Side-chain swaps in a minibinder against ribonuclease P protein

The target is the ribonuclease P protein component from Oceanospirillaceae: MSGYSYPKQLRLLTGRDYNQVFSHSQFKVSGPLGVFIATPNSLSHPRLGFVIAKKKVKLAVDRNRIKRVMRDNYRLNQHKLPSVDIVFIARPGLGTKENLAITKFCNYAWHKLSEQHKKALKSDKHD

The starting design is an 81-residue minibinder: SQEERDRRALREFRRLVREASKRGFPPEVIELMKRYAAGNAEMARFYSGLLEFIQNGFAPLLDKDDSLEIIRKLKNGADDD

Backbone model:
């Protein structure tokens, strides 16, 4: 299914890419499974990256499953997102969650990030 | 000039490191950042961003293990993604 691959342009690839999000984070969605942080980018599409510490999700198979599930959901829903760079930071317990729970959290997060971005655009000239 | 910007980045990184140390940020993480920056302005800018991220209210959400993984991402990028 080459048309559903996770192309490089949709990923945070370098330390510089991650640094932009950490240095300029404007948006946050926090939940029991993890935290999404994001910052506007200058591209025409969002990008996604991960911070999944081994101590938070012990098994490599689970870390890889989580990334795959989230990438697939993100790719299919990217039209709902503004042009932001996003980093997901895992919380303990994520490795035990079913794929449906992970995608439900992703869907919630995409919605909340879009709302925060819209609110920020309307508020930039306030005060 | 690039030289002036680089010196400023190194000063800012040292300032942020001192602030993080006073606030009790894990010494293992701080020492690793200092070692990796090693007078390199690009790396100092990267780790300054991480320190500001943690200090701007994400510290309750992050522990030492998260911080170490973030440091790895800043150094290596998405090699395993």
């Amino acid at each position: 299914m080459s048309g559903y691959s996770y192309p490089k342009q949709l990923r945070l690839l370098t330390g510089r890419d991650y640094n932009q999000v950490f240095s300029h984070s404007q948006f946050k969605v926090s939940g029991p499974l993890g935290v999404f942080i994001a910052t506007p980018n200058s591209l025409s599409h969002p990008r996604l990256g991960f911070v999944i510490a081994k101590k938070k999700v012990k098994l490599a198979v689970d870390r890889n499953r989580i990334k795959r599930v989230m990438r697939d959901n993100y790719r299919l829903n990217q039209h709902k997102l503004p042009s932001v760079d996003i980093v997901f930071i895992a919380r303990p317990g994520l490795g035990t969650k079913e794929n449906l729970a992970i995608t439900k959290f992703c869907n919630y997060a995409w919605h909340k990030l879009s709302e925060q971005h819209k609110k920020a655009l309307k508020s930039d000239k306030h005060d | 000039s690039q030289e002036e910007r680089d010196r400023r980045a190194l000063r800012e990184f040292r300032r942020l490191v001192r602030e993080a140390s006073k606030r009790g940020f894990p010494p293992e993480v701080i020492e690793l950042m200092k070692r990796y920056a090693a007078g390199n302005a690009e790396m100092a800018r990267f780790y300054s961003g991480l320190l500001e991220f943690i200090q701007n209210g994400f510290a309750p959400l992050l522990d030492k293990d998260d911080s170490l993984e973030i440091i790895r991402k800043l150094k290596n990028g998405a090699d395993d993604d």

The site on the target combines a helical stretch (Gly15, Arg16, Tyr18, Asn19, Phe22, Ser23) with strands carrying Lys28, Val35, Ile37, Phe50, Val51 and Ile89. Loops contribute Leu13, Ser25, Ala53, Lys55 and Lys56. The binder meets this surface with helices 3 and 4, the loop between them and its tail. All structures and binding effects here are computed, not measured. Each trial is compared with the working design, meaning the best one so far.

Trial 1 is Leu62Phe, and the model classes it as strongly affinity-enhancing. In the binder's loop, Leu62 rests against target Ile89, and the phenylalanine keeps that partner. Binder Phe53 also picks up target Ser25 and binder Asp66 reaches Ile89, while binder Glu69 leaves target Ile52. The larger ring may help seat the surrounding interface. This becomes the working design.

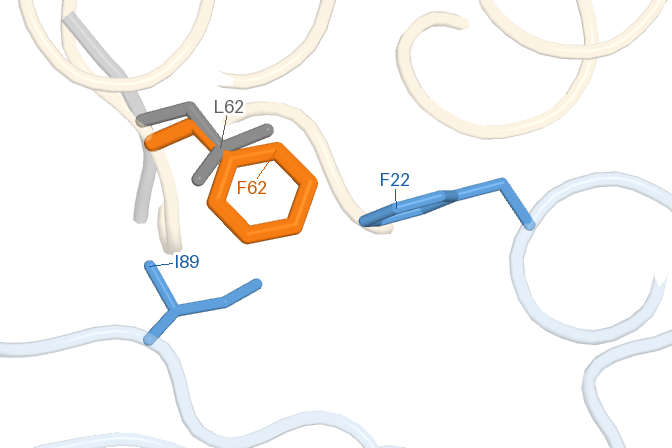
Leu62Phe beside target Phe22 and Ile89, with the old side chain in gray, the new one in orange and target residues in blue. Throughout, dashed lines are the polar contacts of just the one model drawn; the text goes by what most predictions agree on, which may be fewer bonds.

Trial 2 is Ala78Met, which according to the structural model greatly decreases binding. In the binder's tail, Ala78 both nestles against target Leu13 and shares a backbone hydrogen bond with it. Methionine keeps the bond but loses the packing. Binder Leu74 shifts from target Tyr18 toward Gly15, and the contacts gained in trial 1 disappear. Probably a methyl group suits this spot and a long chain displaces its neighbors. Ala78 stays.

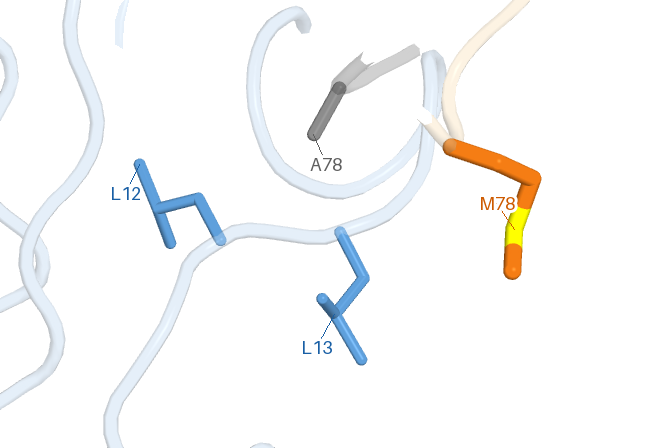
Ala78Met next to target Leu12 and Leu13.

In trial 3, with Leu50Phe, the binder's predicted hold tightens. Leu50 on helix 3 touches target Phe22, yet its replacement has no consistent target contact, and binder Lys73 loses its hydrogen bond to the backbone of target Phe50. The contacts don't explain the gain. The swap joins the working design.

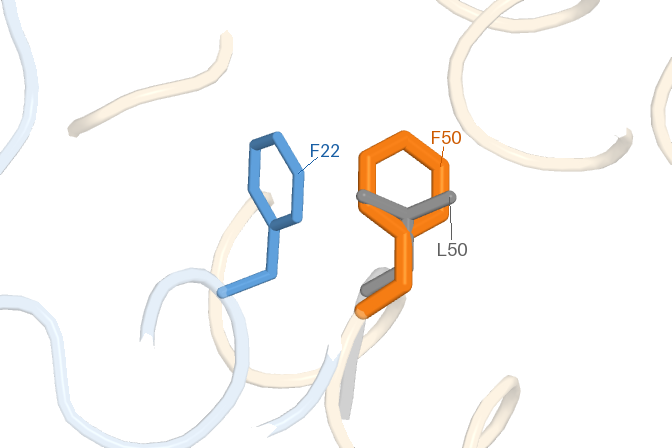
Leu50Phe near target Phe22.

Trial 4 is Gly49Gln + Asp65Tyr + Ala78Ile, and modeling suggests the binder loses affinity. On helix 3, Gly49 only grazes target Phe22 and Ser23, whereas glutamine hydrogen-bonds to Asn19 and Ser23. Tyr65 on helix 4 lies against target Lys55, as the aspartate does. Ile78 keeps the backbone bond to target Leu13 but loses the packing, echoing Met78, though no single swap can be blamed. None is kept.

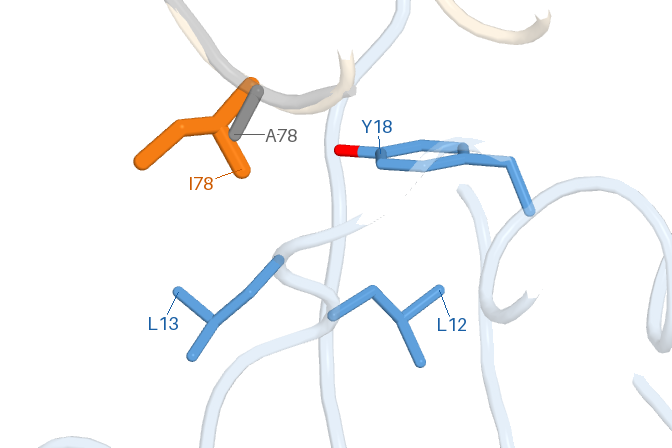
Ala78Ile with target Leu12, Leu13 and Tyr18.

Trial 5, Asn56Arg, is classed as roughly affinity-neutral in the prediction. The binder's loop asparagine has no lasting contact with the target, while arginine reaches far enough to hydrogen-bond to target Ser25. An exposed hydrogen bond competes with water, which may be why it adds so little. Asn56 remains.

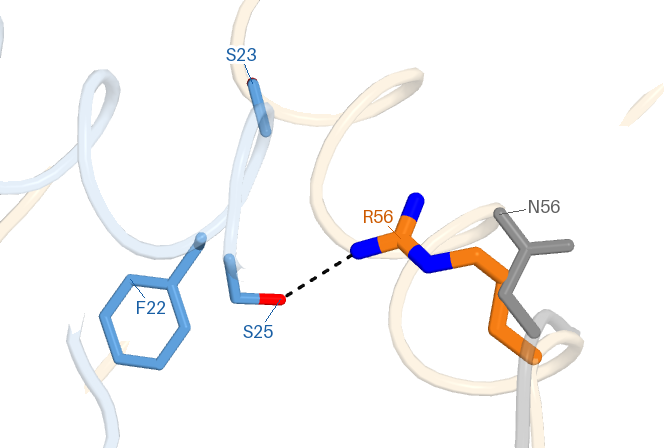
Asn56Arg near target Phe22, Ser23 and Ser25.

Trial 6 is Phe58Tyr, and the structural model leaves binding about where it was. Either ring in this binder loop lies against target Lys28 and Ile37. The hydroxyl group adds a hydrogen bond to target Ser25, while binder Leu61 loses touch with target Val35. These may offset each other, or both may matter little. The working design keeps Phe58.

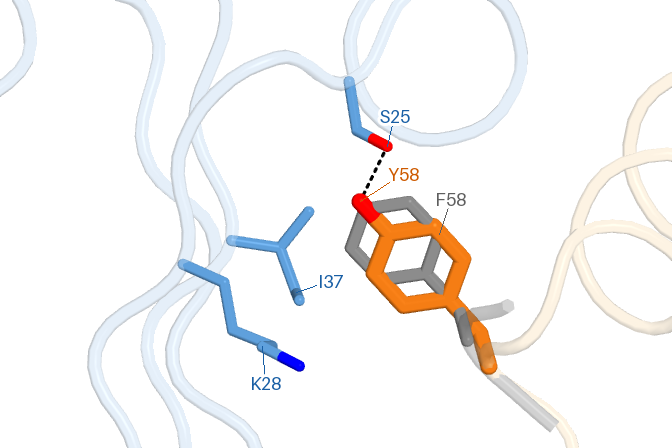
Phe58Tyr among target Ser25, Lys28 and Ile37.

In trial 7, with Glu42Asp + Phe62Tyr + Glu69Phe, the predicted hold loosens sharply. In the working design, Glu42 on helix 3 forms a salt bridge with target Arg16, Phe62 covers target Ile89, and Glu69 on helix 4 lies along target Val51 and Ala53. The variant cannot be placed reliably, so its contacts are unknown. Crowding by the new ring at 69 or burial of the hydroxyl at 62 is conceivable, but unproven. All three are dropped.

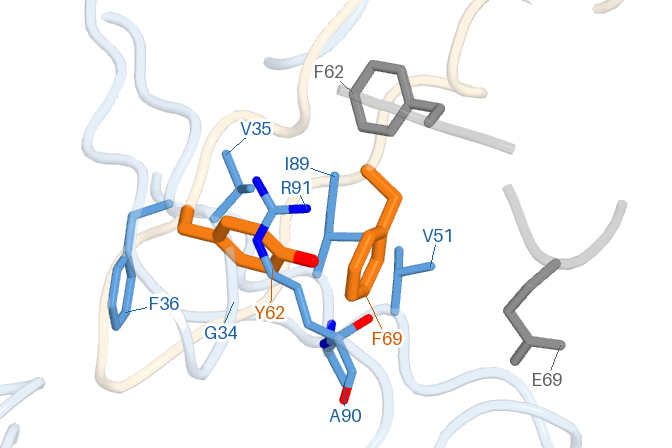
Glu69Phe + Phe62Tyr laid onto the earlier design's pose, near target Val35, Val51, Ile89 and Arg91.

Trial 8 is Phe53Leu + Asp63Leu + Glu69Arg, and modeling suggests a large loss of affinity. Again no trustworthy pose emerges. The swaps remove the helix 3 ring that spans target Phe22, Ser25 and Ile37, take away the loop carboxylate paired with target Lys56, and reverse the charge at 69 near the target's lysine-rich loop. Any of these could hurt. The working design stands.

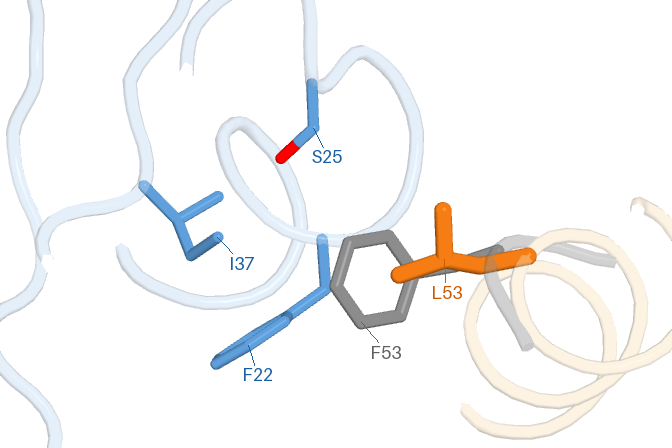
Phe53Leu laid onto the earlier design's pose, with target Phe22, Ser25 and Ile37.

Trial 9, Lys73Gln, falls in the affinity-reducing class by prediction. On helix 4, the lysine leans on target Tyr18. Glutamine does too, and adds a hydrogen bond to the backbone of target Phe50, so the contacts offer no clear reason for the loss. Lysine's longer, positively charged chain may suit the aromatic neighbor better. Lys73 stays.

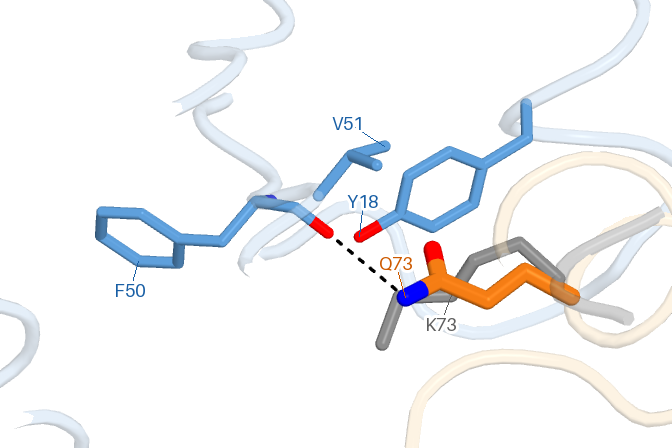
Lys73Gln beside target Tyr18, Phe50 and Val51.

Trial 10 is Glu42Lys + Lys73Glu + Leu74Met, which according to the model greatly decreases binding. Lys42 gives up the salt bridge to target Arg16, and Glu73 leaves target Tyr18, only brushing target Phe50. Met74 keeps the leucine's contacts with target Tyr18 and Asn19 and adds Gly15 and Phe22, but binder Ala78 comes away from target Leu13 entirely. The charge reversals and the displaced tail are all plausible causes. Nothing carries forward.

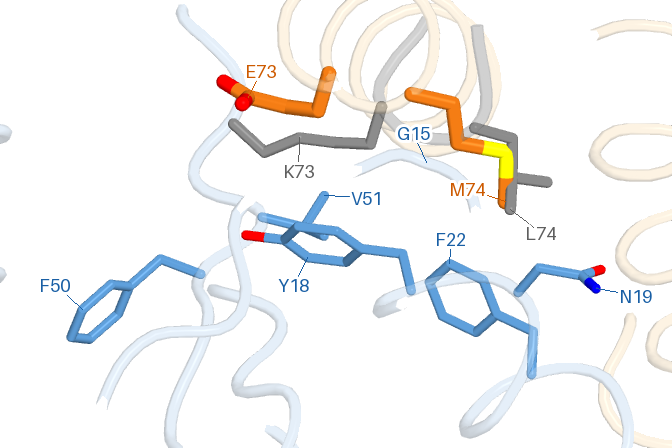
Leu74Met + Lys73Glu with target Gly15, Tyr18, Asn19, Phe22 and Phe50.

In trial 11, with Phe53Tyr + Ile70Thr + Ala78Lys, the computed hold becomes much looser. Tyr53 retains the phenylalanine's partners. On helix 4, Ile70 bridges target Phe22 and Val51, but the smaller, more polar threonine reaches only Phe22. Lys78 keeps its backbone bond to target Leu13 without the packing. Lost nonpolar contact at 70 and 78 is a reasonable suspect, though the effects can't be separated. The set is discarded.

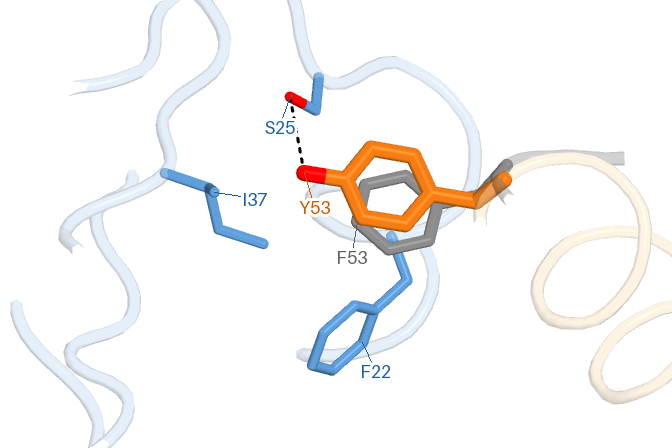
Phe53Tyr against target Phe22, Ser25 and Ile37.

Trial 12 is Glu42Gln + Phe58Met + Phe62Val, and modeling suggests the binder gains affinity. Gln42 trades the salt bridge with target Arg16 for a glancing touch. Met58 takes over the ring's contacts with target Lys28 and Ile37, and Val62 only skims target Ile89. The contacts don't account for the improvement, and no one swap gets the credit. Still, neither that salt bridge nor the ring from trial 1 appears essential in this combination. All three enter the working design.

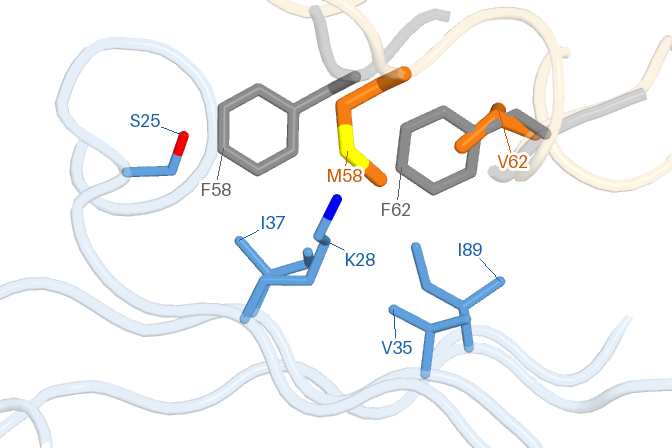
Phe58Met + Phe62Val near target Lys28, Val35, Ile37 and Ile89.

Trial 13, Asp65Lys + Glu69Gln + Ala78Leu, is classed by the model as strongly affinity-reducing. Lys65 still touches target Lys55, now pairing like charges. Gln69 keeps target Val51 but loses Ala53. Leu78 loses the backbone bond and hardly meets target Leu13, although binder Asp79 finds a salt bridge with target Arg71. Removing acids near the target's lysines and enlarging residue 78 could both contribute. The working design is unchanged.

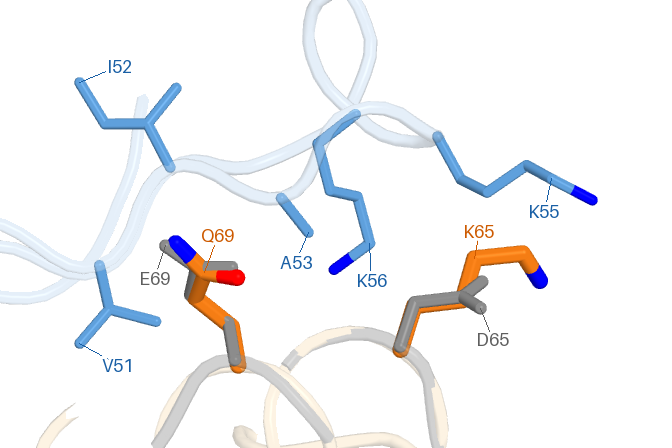
Glu69Gln + Asp65Lys beside target Val51, Ala53, Lys55 and Lys56.

Trial 14 is Gly77Val, and according to the structural model it decreases binding. This glycine in the binder's tail passes lightly over target Leu13, Thr14 and Gly15. Valine still brushes the latter two, but neighboring Ala78 loses both its hydrogen bond and its packing with Leu13. Glycine's small size or backbone freedom probably lets the tail lie close. Gly77 is retained.

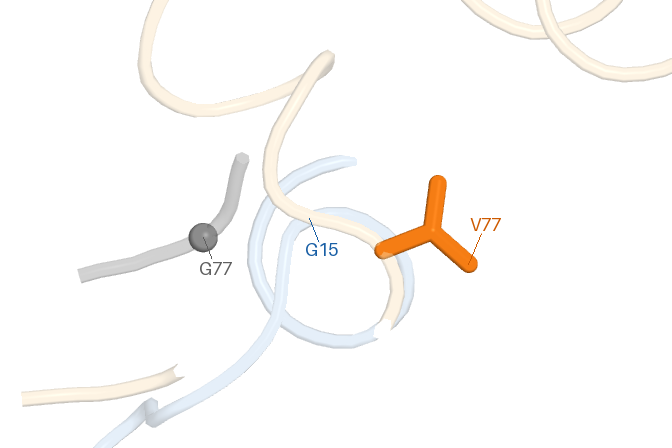
Gly77Val near target Gly15, with the old binder laid onto the new pose.

In trial 15, with Asp66Ser, the predicted hold is essentially unchanged. On helix 4, the aspartate forms a salt bridge with target Lys56 and touches Ile89. Serine makes only faint contact with those and with target Val51, Ala53 and Ala90. Binder Asp63 also pairs with Lys56, which may make this charge dispensable. The working design keeps Asp66.

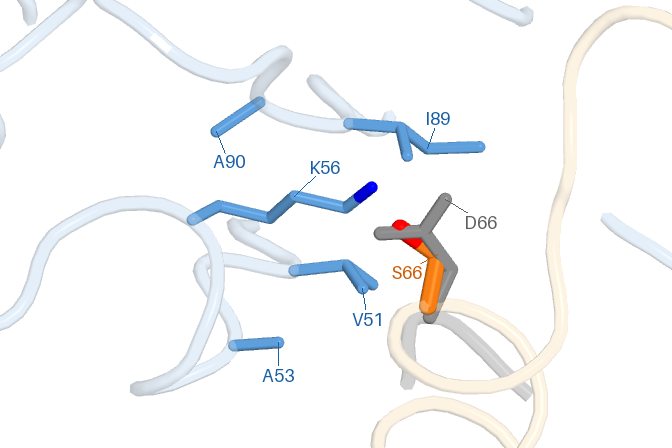
Asp66Ser among target Val51, Ala53, Lys56, Ile89 and Ala90.

Trial 16 is Leu74Val, and modeling suggests the binder loses affinity. Leu74 on helix 4 reaches target Tyr18 and Asn19, but valine reaches only Asn19. Binder Phe46 also leaves target Gly15, and a new salt bridge from binder Asp80 to target Lys67 does not rescue the result. Valine is likely too short, and its branched shape is less at home in a helix. Leu74 stays.

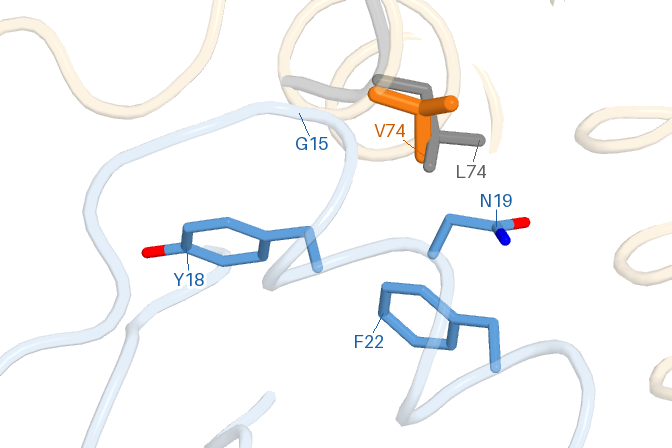
Leu74Val with target Gly15, Tyr18, Asn19 and Phe22.

The best design overall comes from trial 12 and differs from the start by Glu42Gln + Leu50Phe + Phe58Met + Leu62Val. Its interface is modeled with confidence, and its predicted binding is far better than the starting design's.

Its sequence is: SQEERDRRALREFRRLVREASKRGFPPEVIELMKRYAAGNAQMARFYSGFLEFIQNGMAPLVDKDDSLEIIRKLKNGADDD

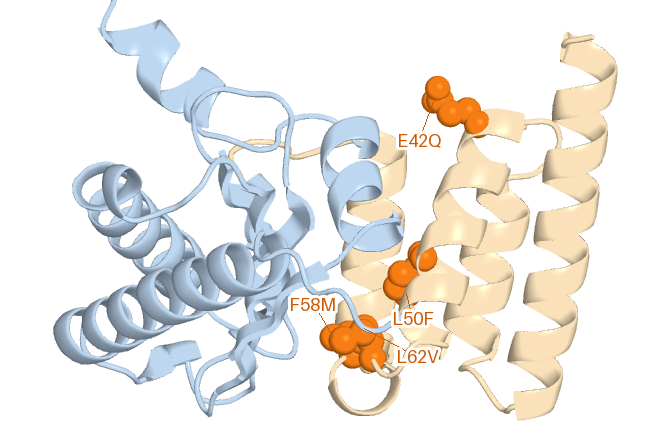
The final complex, with the target in pale blue, the binder in pale orange and side chains that differ from the start as orange spheres.

For this target, the predictions favor a largely nonpolar center. Binder Phe53 and Ile70 cover target Phe22, Ile37 and Val51, Phe46 lies along target Gly15, Arg16 and Asn19, and Leu61 meets target Lys28 and Val35, though none of these is tested alone. Single swaps support lysine at 73 and leucine at 74 against target Tyr18, and phenylalanine at 50 despite its lack of steady contact. Position 58 accepts phenylalanine, tyrosine or, in combination, methionine. At 62, phenylalanine beats leucine, while valine works alongside Gln42 and Met58.

The predictions also favor small residues at 77 and 78, glycine and alanine, which appear to let the tail settle on target Leu13. Acids at binder positions 63, 65 and 69, near the target's Lys55 and Lys56 loop, look worth keeping, although that evidence comes from combined swaps, and Asp66 can give way to serine. They argue against bulk at 77 or 78, a shorter side chain at 73 or 74, and perhaps positive charge facing that loop. Added hydrogen bonds to target Ser25 bring no clear predicted benefit.